# Substitutions in a minibinder for a DUF2187 protein

The target is a DUF2187 domain-containing protein from Lacticaseibacillus.

Target sequence: MAKITVQPGDVLTAKVHEDMKKQFKGKVMKNYEHAAMLEITEFDAATDGPNIPELNGRIVVSLKNVRAVNGKRVAKGDEVVPVPTEEPETPMRKRA

Starting binder: SKEISIKELIKFFEDFRNKYKNKKPDKKDKLARRLALKAMATRMDLIEIMPEEVANKFVMIVLDLKEKGQYKAIDKLVKMVKEKLLKANQ

The predicted pose of the binder on its target:
């Protein structure tokens, strides 16, 4: 059994039947303790295309519903967890 | 201005979850499901103005209600939270 970390920028494959009929992919925008907000990047257009405008292209998924992280499959019994966010704040600035 | 403490919001979320956890799911109600999808889309704005502790609890409860098929409850919860947060910002 393994802990698989996720962080902003990772691409998750998820299966969330209530919101989307098929499996889809999204890029992590923000982590929560047990969930991630995703920007939807790949989906089954025929079945789920109409849902994308309703969701404004974004979805919050439970980490229990993640099937892959950056193409690496999550095995049964593995735990998907957010990367800890206890880092000192560093101002973002443009580099010349 | 009216203040809402973090403890009061978290208690409100927990009381709300408990009220609906044993209720019959809305699983054949297409209108309720559509309302829940719209409510989930608009909650991104609410999450951004919440303290992180509150946002974590809110997200967890909405996902739990969704898993249990409590779609009307999600729509109601989002509306109530929106009202509470907008009044707190006045």
């Amino acid at each position: 059994m393994a802990k698989i970390t996720v962080q902003p920028g990772d691409v998750l494959t998820a299966k969330v039947h209530e919101d989307m009929k098929k499996q889809f992919k999204g890029k992590v925008m923000k982590n929560y303790e047990h969930a991630a907000m995703l920007e939807i990047t790949e989906f089954d257009a025929a079945t789920d295309g109409p849902n994308i405008p309703e969701l404004n292209g974004r979805i919050v998924v439970s980490l229990k519903n993640v099937r892959a992280v950056n193409g690496k499959r999550v095995a049964k019994g593995d735990e998907v967890v957010p990367v800890p966010t206890e880092e000192p704040e560093t101002p973002m600035r443009k580099r010349a | 201005s009216k203040e809402i403490s973090i403890k009061e919001l978290i208690k409100f979320f927990e009381d709300f979850r408990n009220k609906y956890k044993n209720k019959k799911p809305d699983k054949k109600d297409k209108l309720a499901r559509r309302l829940a999808l719209k409510a989930m889309a608009t909650r991104m704005d609410l999450i951004e103005i919440m303290p992180e502790e509150v946002a974590n609890k809110f997200v967890m409860i909405v996902l739990d209600l969704k898993e249990k098929g409590q779609y009307k409850a999600i729509d109601k919860l989002v509306k109530m939270v929106k009202e509470k947060l907008l009044k707190a910002n006045q």

All structures and binding effects here are computed predictions, not laboratory measurements.

## Design 1: Arg for Leu37, Ile for Met44, Arg for Glu52

What happens when the binder takes arginine in place of Leu37, isoleucine in place of Met44 and arginine in place of Glu52? Leu37 rests on target Asp19, Met44 on target Met37, Arg58, Ile59 and Val60, and Glu52 has no steady partner.

Predicted affinity increases, making this the working design. Arg37 hydrogen-bonds to target Asn51 and forms a salt bridge with Glu54. Ile44 keeps the old contacts except Ile59, while Arg52 reaches the target's Asn31 backbone and Thr85. The new polar links may help, but no substitution can be credited individually.

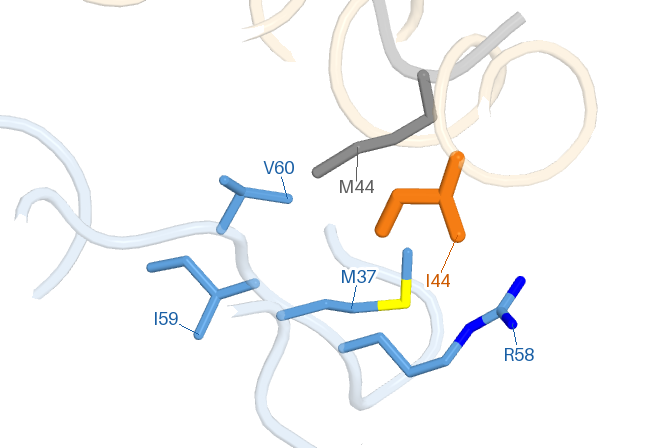
Isoleucine (orange) in place of Met44 (gray), with target Met37, Arg58, Ile59 and Val60 (blue). Here and below, any dashes link polar atoms that lie close in one sampled model; a bond that most other predictions lack is treated as absent in the text.

## Design 2: Ile for Glu48

How does isoleucine fare in place of binder Glu48, which forms a salt bridge with target Arg58?

Predicted affinity increases, and the substitution is kept. Ile48 packs against target Met37, and its backbone hydrogen-bonds to target Lys30. Covering the nonpolar methionine is probably worth more than the lost charge pair.

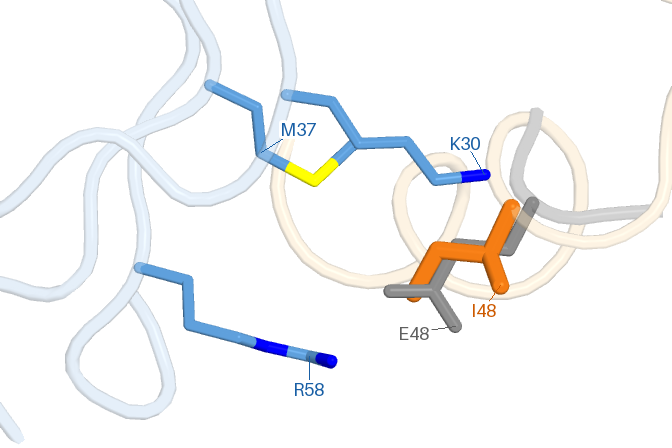
Isoleucine in place of Glu48, with target Lys30, Met37 and Arg58.

## Design 3: Val for Ala55, Ile for Leu63

What follows from valine in place of binder Ala55 and isoleucine in place of Leu63? The original residues touch target Tyr32 and Ser62, respectively.

Predicted affinity decreases, so the working design stands. Both contacts persist, but binder Arg37 loses a salt bridge to target Asp19, and Ile48 its backbone hydrogen bond. Both new side chains branch near the backbone, which may suit this helix less well.

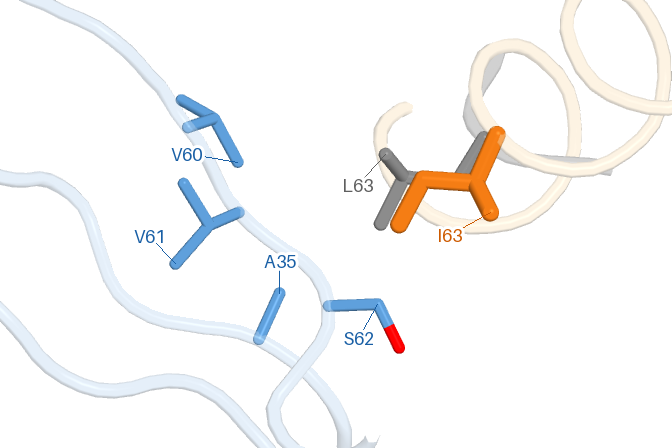
Isoleucine in place of Leu63, with target Ala35, Val60, Val61 and Ser62.

## Design 4: Val for Ile47, Ala for Arg52, His for Lys66

What if the binder has valine in place of Ile47, alanine in place of Arg52 and histidine in place of Lys66? On the target, Ile47 touches Tyr32 and Met37, Arg52 bonds to the Asn31 backbone, and Lys66 pairs with Asp19.

Predicted affinity decreases sharply, and all three are dropped. Val47 no longer reaches Met37, Ala52 loses the backbone bond, and His66 trades a salt bridge for a hydrogen bond and packing. Any of these shorter side chains could contribute.

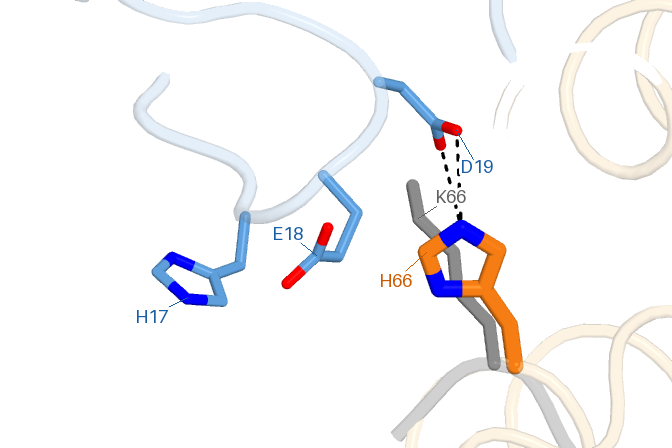
Histidine in place of Lys66, with target His17, Glu18 and Asp19, and the old binder overlaid on the new pose.

## Design 5: Asn for Ala36

Does asparagine in place of binder Ala36, which has no steady target contact, make a difference?

Predicted affinity is essentially unchanged, and alanine stays. Asn36 finds no partner either. Nearby, binder Met40 replaces Ala41 against target Leu55, and Arg37 loses its links to target Glu18 and Asp19.

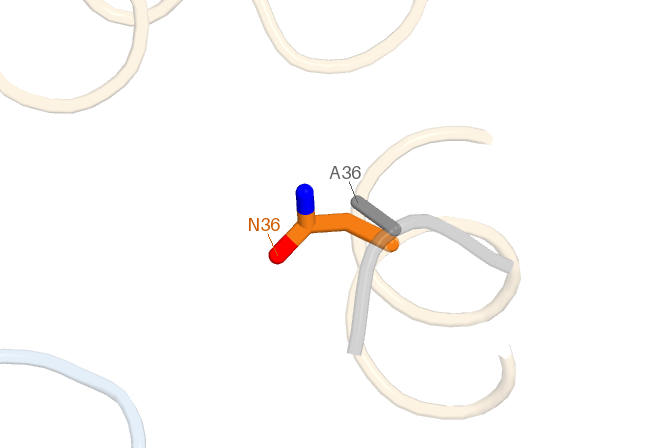
Asparagine in place of Ala36, with no target residue close enough to draw.

## Design 6: Tyr for Arg17, Ile for Val59

How does the binder respond to tyrosine in place of Arg17 and isoleucine in place of Val59? Arg17 makes no lasting target contact, while Val59 lies against target Tyr32 and Val60.

The pair increases predicted affinity and joins the working design. Tyr17 stays off the interface, and Ile59 keeps valine's partners. Its extra carbon may fill this nonpolar patch better, though tyrosine could also act indirectly.

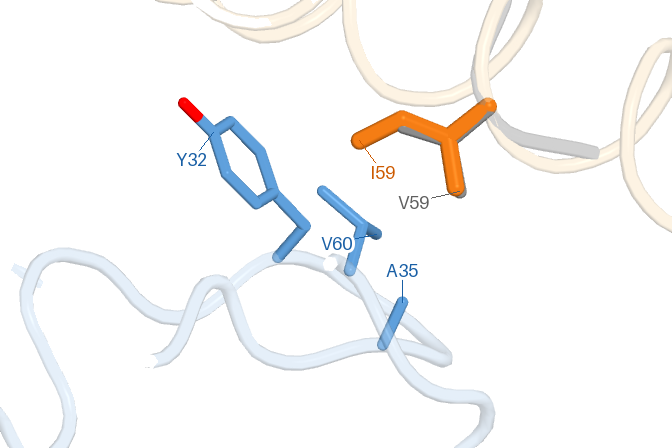
Isoleucine in place of Val59, with target Tyr32, Ala35 and Val60, and the old binder overlaid on the new pose.

## Design 7: Lys for Arg37, Phe for Ile48, Asp for Leu63

What comes of lysine in place of binder Arg37, phenylalanine in place of Ile48 and aspartate in place of Leu63? Arg37 bonds to target Glu18, Asp19, Asn51 and Glu54, Ile48 touches target Met37, and Leu63 touches target Ser62.

A large decrease in predicted affinity rules out the set. Phe48 adds target Met29, but Lys37 and Asp63 hold no steady contacts, and binder Ile44 loses Met37 and Val60. Lysine keeps the charge but lacks arginine's broad hydrogen-bonding head, one possible cause among several.

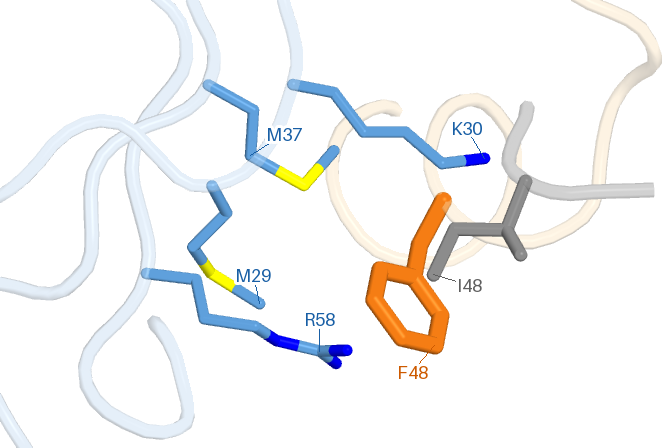
Phenylalanine in place of Ile48, with target Met29, Lys30, Met37 and Arg58.

## Design 8: Arg for Leu9, Gly for Met50 and Glu53

What is the effect of arginine in place of binder Leu9 and glycine in place of both Met50 and Glu53? Leu9 only grazes target Met92, and the others have no steady target partners.

Predicted affinity decreases steeply, and the working design is retained. No reliable bound arrangement emerges, so contacts cannot explain the result. Charge at a nonpolar position and flexible glycines in a loop and helix may disturb the binder's fold.

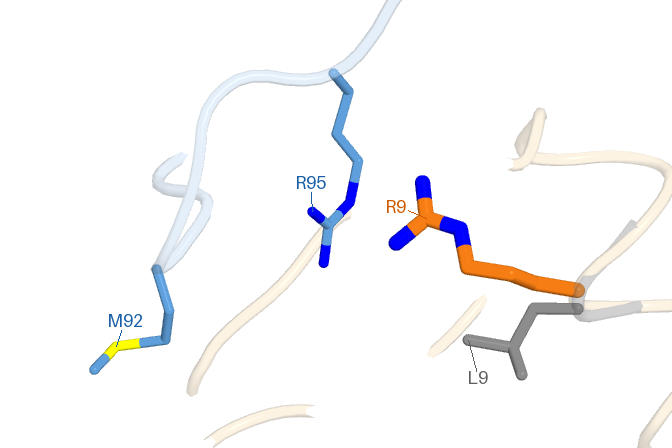
Arginine in place of Leu9, with target Met92 and Arg95.

## Design 9: Asn for Ala36

With Tyr17 and Ile59 now in the binder, what does asparagine do in place of Ala36, which still lacks a target partner?

Here predicted affinity increases, and Asn36 is carried forward. It only brushes target Asp19, while binder Arg33 gains a salt bridge with target Glu18. Other contacts are lost, so the reason is uncertain, but the effect appears to depend on the surrounding sequence.

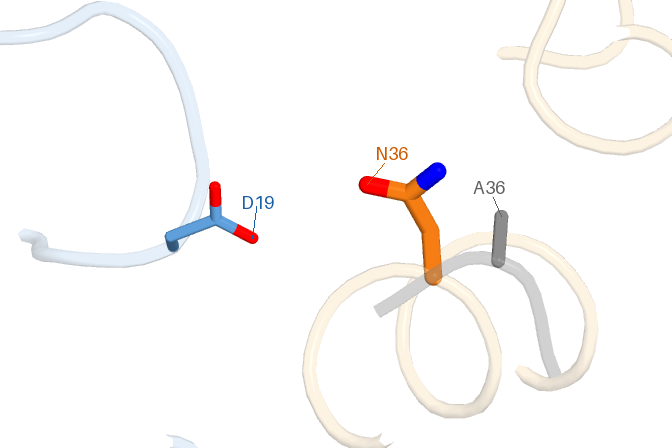
Asparagine in place of Ala36, with target Asp19.

## Design 10: Leu for Ile44, Asp for Arg52

How do leucine in place of binder Ile44 and aspartate in place of Arg52 fare together? Ile44 touches target Met37, Arg58, Ile59 and Val60, whereas Arg52 now just skims target Thr85.

Predicted affinity decreases greatly, and neither is kept. Asp52 forms a salt bridge with target Lys30, but Leu44 loses Met37. The new charge pair apparently cannot offset altered packing, the loss of arginine, or both.

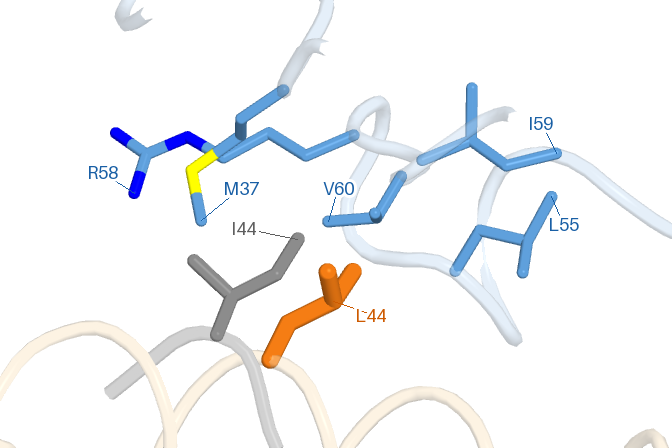
Leucine in place of Ile44, with target Met37, Leu55, Arg58, Ile59 and Val60.

## Design 11: Leu for Arg52

What about leucine alone in place of binder Arg52, with its faint contact to target Thr85?

Predicted affinity decreases, so arginine remains. Leu52 settles against target Tyr32, while binder Ile44 loses target Val60. Arginine's reach and ability to donate hydrogen bonds may matter more than its sparse contacts suggest.

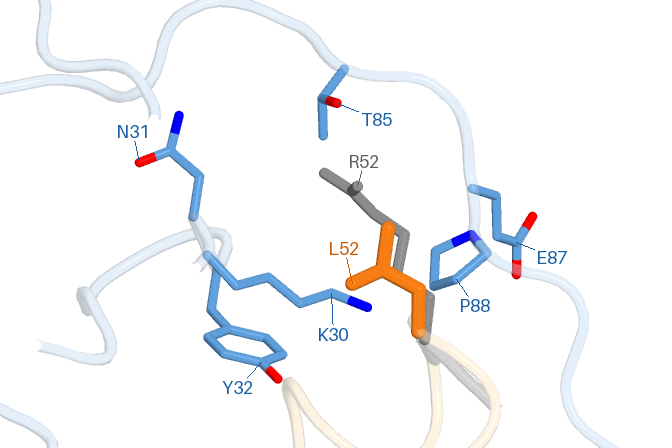
Leucine in place of Arg52, with target Lys30, Asn31, Tyr32, Thr85, Glu87 and Pro88.

## Design 12: Val for Ile74

Does valine in place of Ile74, a binder residue without steady target contacts, matter?

Predicted affinity holds about level, and isoleucine stays. Val74 is also clear of the target, so removing one carbon probably changes little.

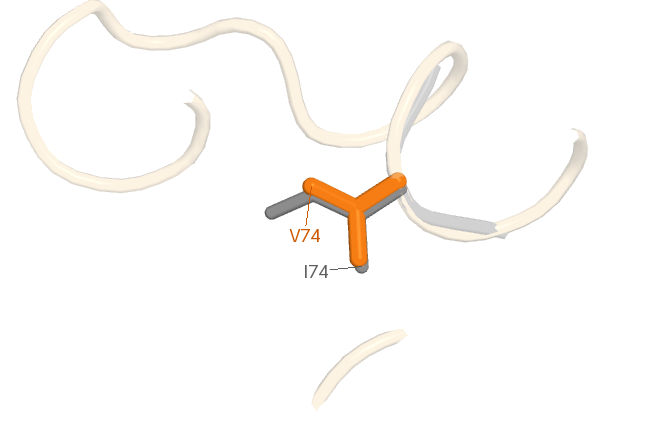
Valine in place of Ile74, with no target residue close enough to draw.

## Design 13: Ser for Ile6, Leu for Arg43

What results from serine in place of binder Ile6 and leucine in place of Arg43? Neither residue steadily touches the target in the working design.

Predicted affinity increases, and both are adopted. The new residues also lack target partners, but binder Asn36 now hydrogen-bonds to target Asp19 and the Glu18 backbone, and Ala41 returns to target Leu55. An indirect adjustment in how the second helix sits is plausible.

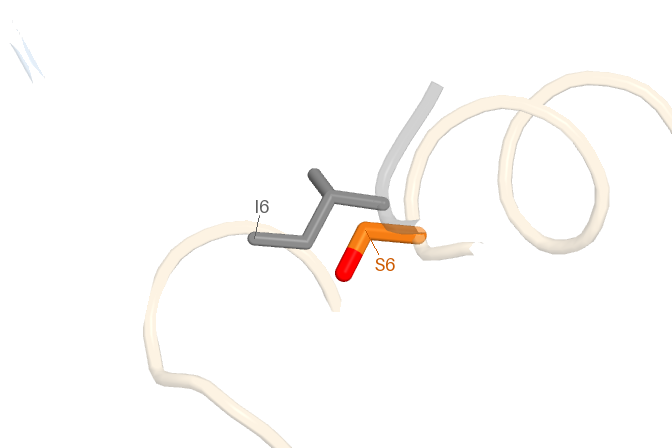
Serine in place of Ile6, with no target residue close enough to draw.

## Design 14: Lys for Glu67, Val for Ala73

What changes with lysine in place of binder Glu67 and valine in place of Ala73? Glu67 grazes target Glu18, and Ala73 has no steady partner.

Predicted affinity stays much the same, as do the contacts, and the pair is set aside. Lys67 may be too loosely placed to benefit from Glu18's opposite charge.

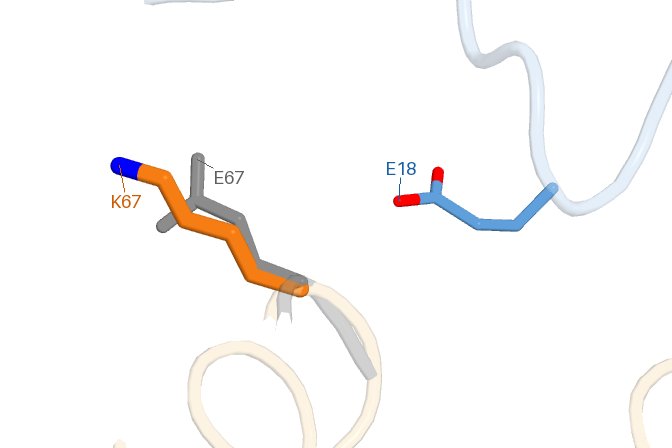
Lysine in place of Glu67, with target Glu18.

## Design 15: Asn for Arg37

How does asparagine perform in place of binder Arg37? The arginine hydrogen-bonds to target Asn51, forms a salt bridge with Glu54 and lies against Leu55.

Predicted affinity decreases, and arginine is retained. Asn37 hydrogen-bonds to Asn51 and Glu54 and still touches Leu55, but cannot form a salt bridge. A long, charged side chain likely serves this acidic site better.

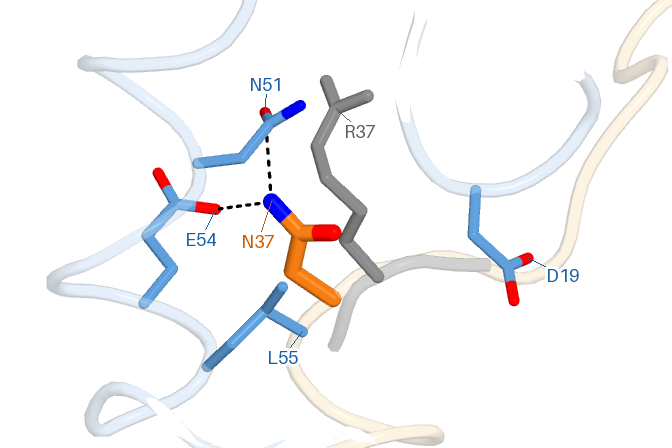
Asparagine in place of Arg37, with target Asp19, Asn51, Glu54 and Leu55.

## Design 16: Gln for Ala41, His for Ile48

What happens with glutamine in place of binder Ala41 and histidine in place of Ile48? These positions touch target Leu55 and Met37, respectively.

The result is a decrease in predicted affinity, so both are discarded. Gln41 adds hydrogen bonds to the backbone of target Leu55 and Arg58. His48 still touches Met37, but binder Ile47 no longer does. Poorer nonpolar cover of that methionine may outweigh the added bonds.

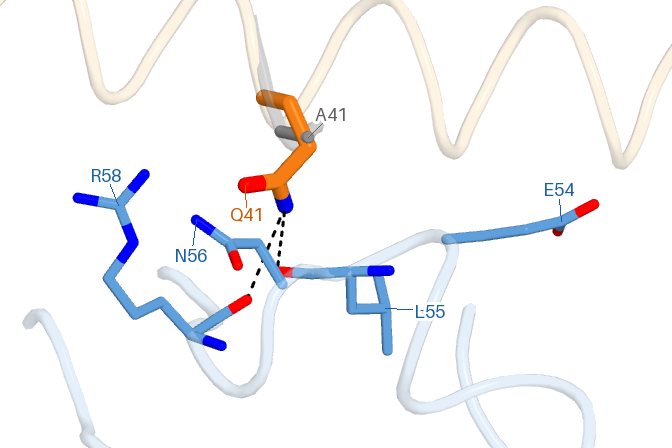
Glutamine in place of Ala41, with target Glu54, Leu55, Asn56 and Arg58.

## Design 17: Lys for Glu67

On its own, what does lysine do in place of binder Glu67, which lightly touches target Glu18?

Predicted affinity shows no real change, and glutamate stays. Lys67 makes the same faint contact, suggesting that charge matters little here.

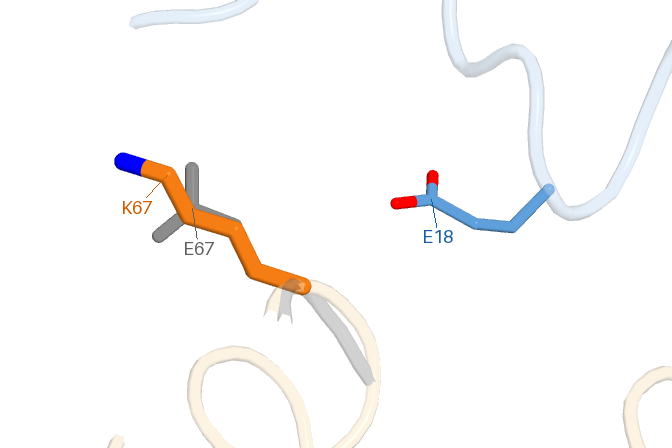
Lysine in place of Glu67, with target Glu18.

## What the target wants from a binder

Design 13 is the best overall, with a confidently modelled interface and far higher predicted affinity than the start. It carries Ser6, Tyr17, Asn36, Arg37, Leu43, Ile44, Ile48, Arg52 and Ile59.

Final binder: SKEISSKELIKFFEDFYNKYKNKKPDKKDKLARRLNRKAMATLIDLIIIMPREVANKFIMIVLDLKEKGQYKAIDKLVKMVKEKLLKANQ

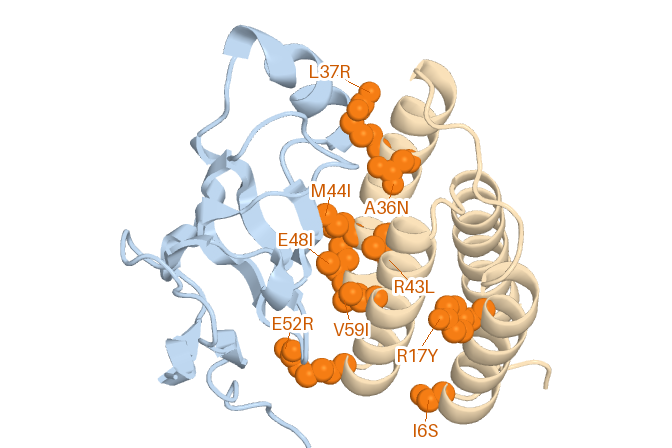
The final complex, with the target pale blue, the binder pale orange and side chains that differ from the start as orange spheres.

The predictions favor a nonpolar center on the binder's second and third helices. Binder Ile44, Ile47 and Ile48 cover target Met37, while Ala55 and Ile59 meet target Tyr32. Binder Ala41 rests on target Leu55, and Leu63 on target Ser62. Among these, only Ile48 is supported by a single substitution.

Around that center, the predictions favor polar partners. Binder Arg37 and Arg34 pair with target Glu54, Asn36 and Lys66 engage target Glu18 and Asp19, and Asp45 pairs with target Arg58. Binder Arg52 and Asn56 bond to the backbone of target Asn31 and Glu33, and Arg52 is preferred to leucine despite lying near the target's positive Lys30.

The predictions argue against shortening either Arg37 or Arg52, placing polar side chains at position 48, or combining glycines with a charge that may upset the fold. An added salt bridge or hydrogen bond does not ensure higher predicted affinity, especially when packing on target Met37 is lost.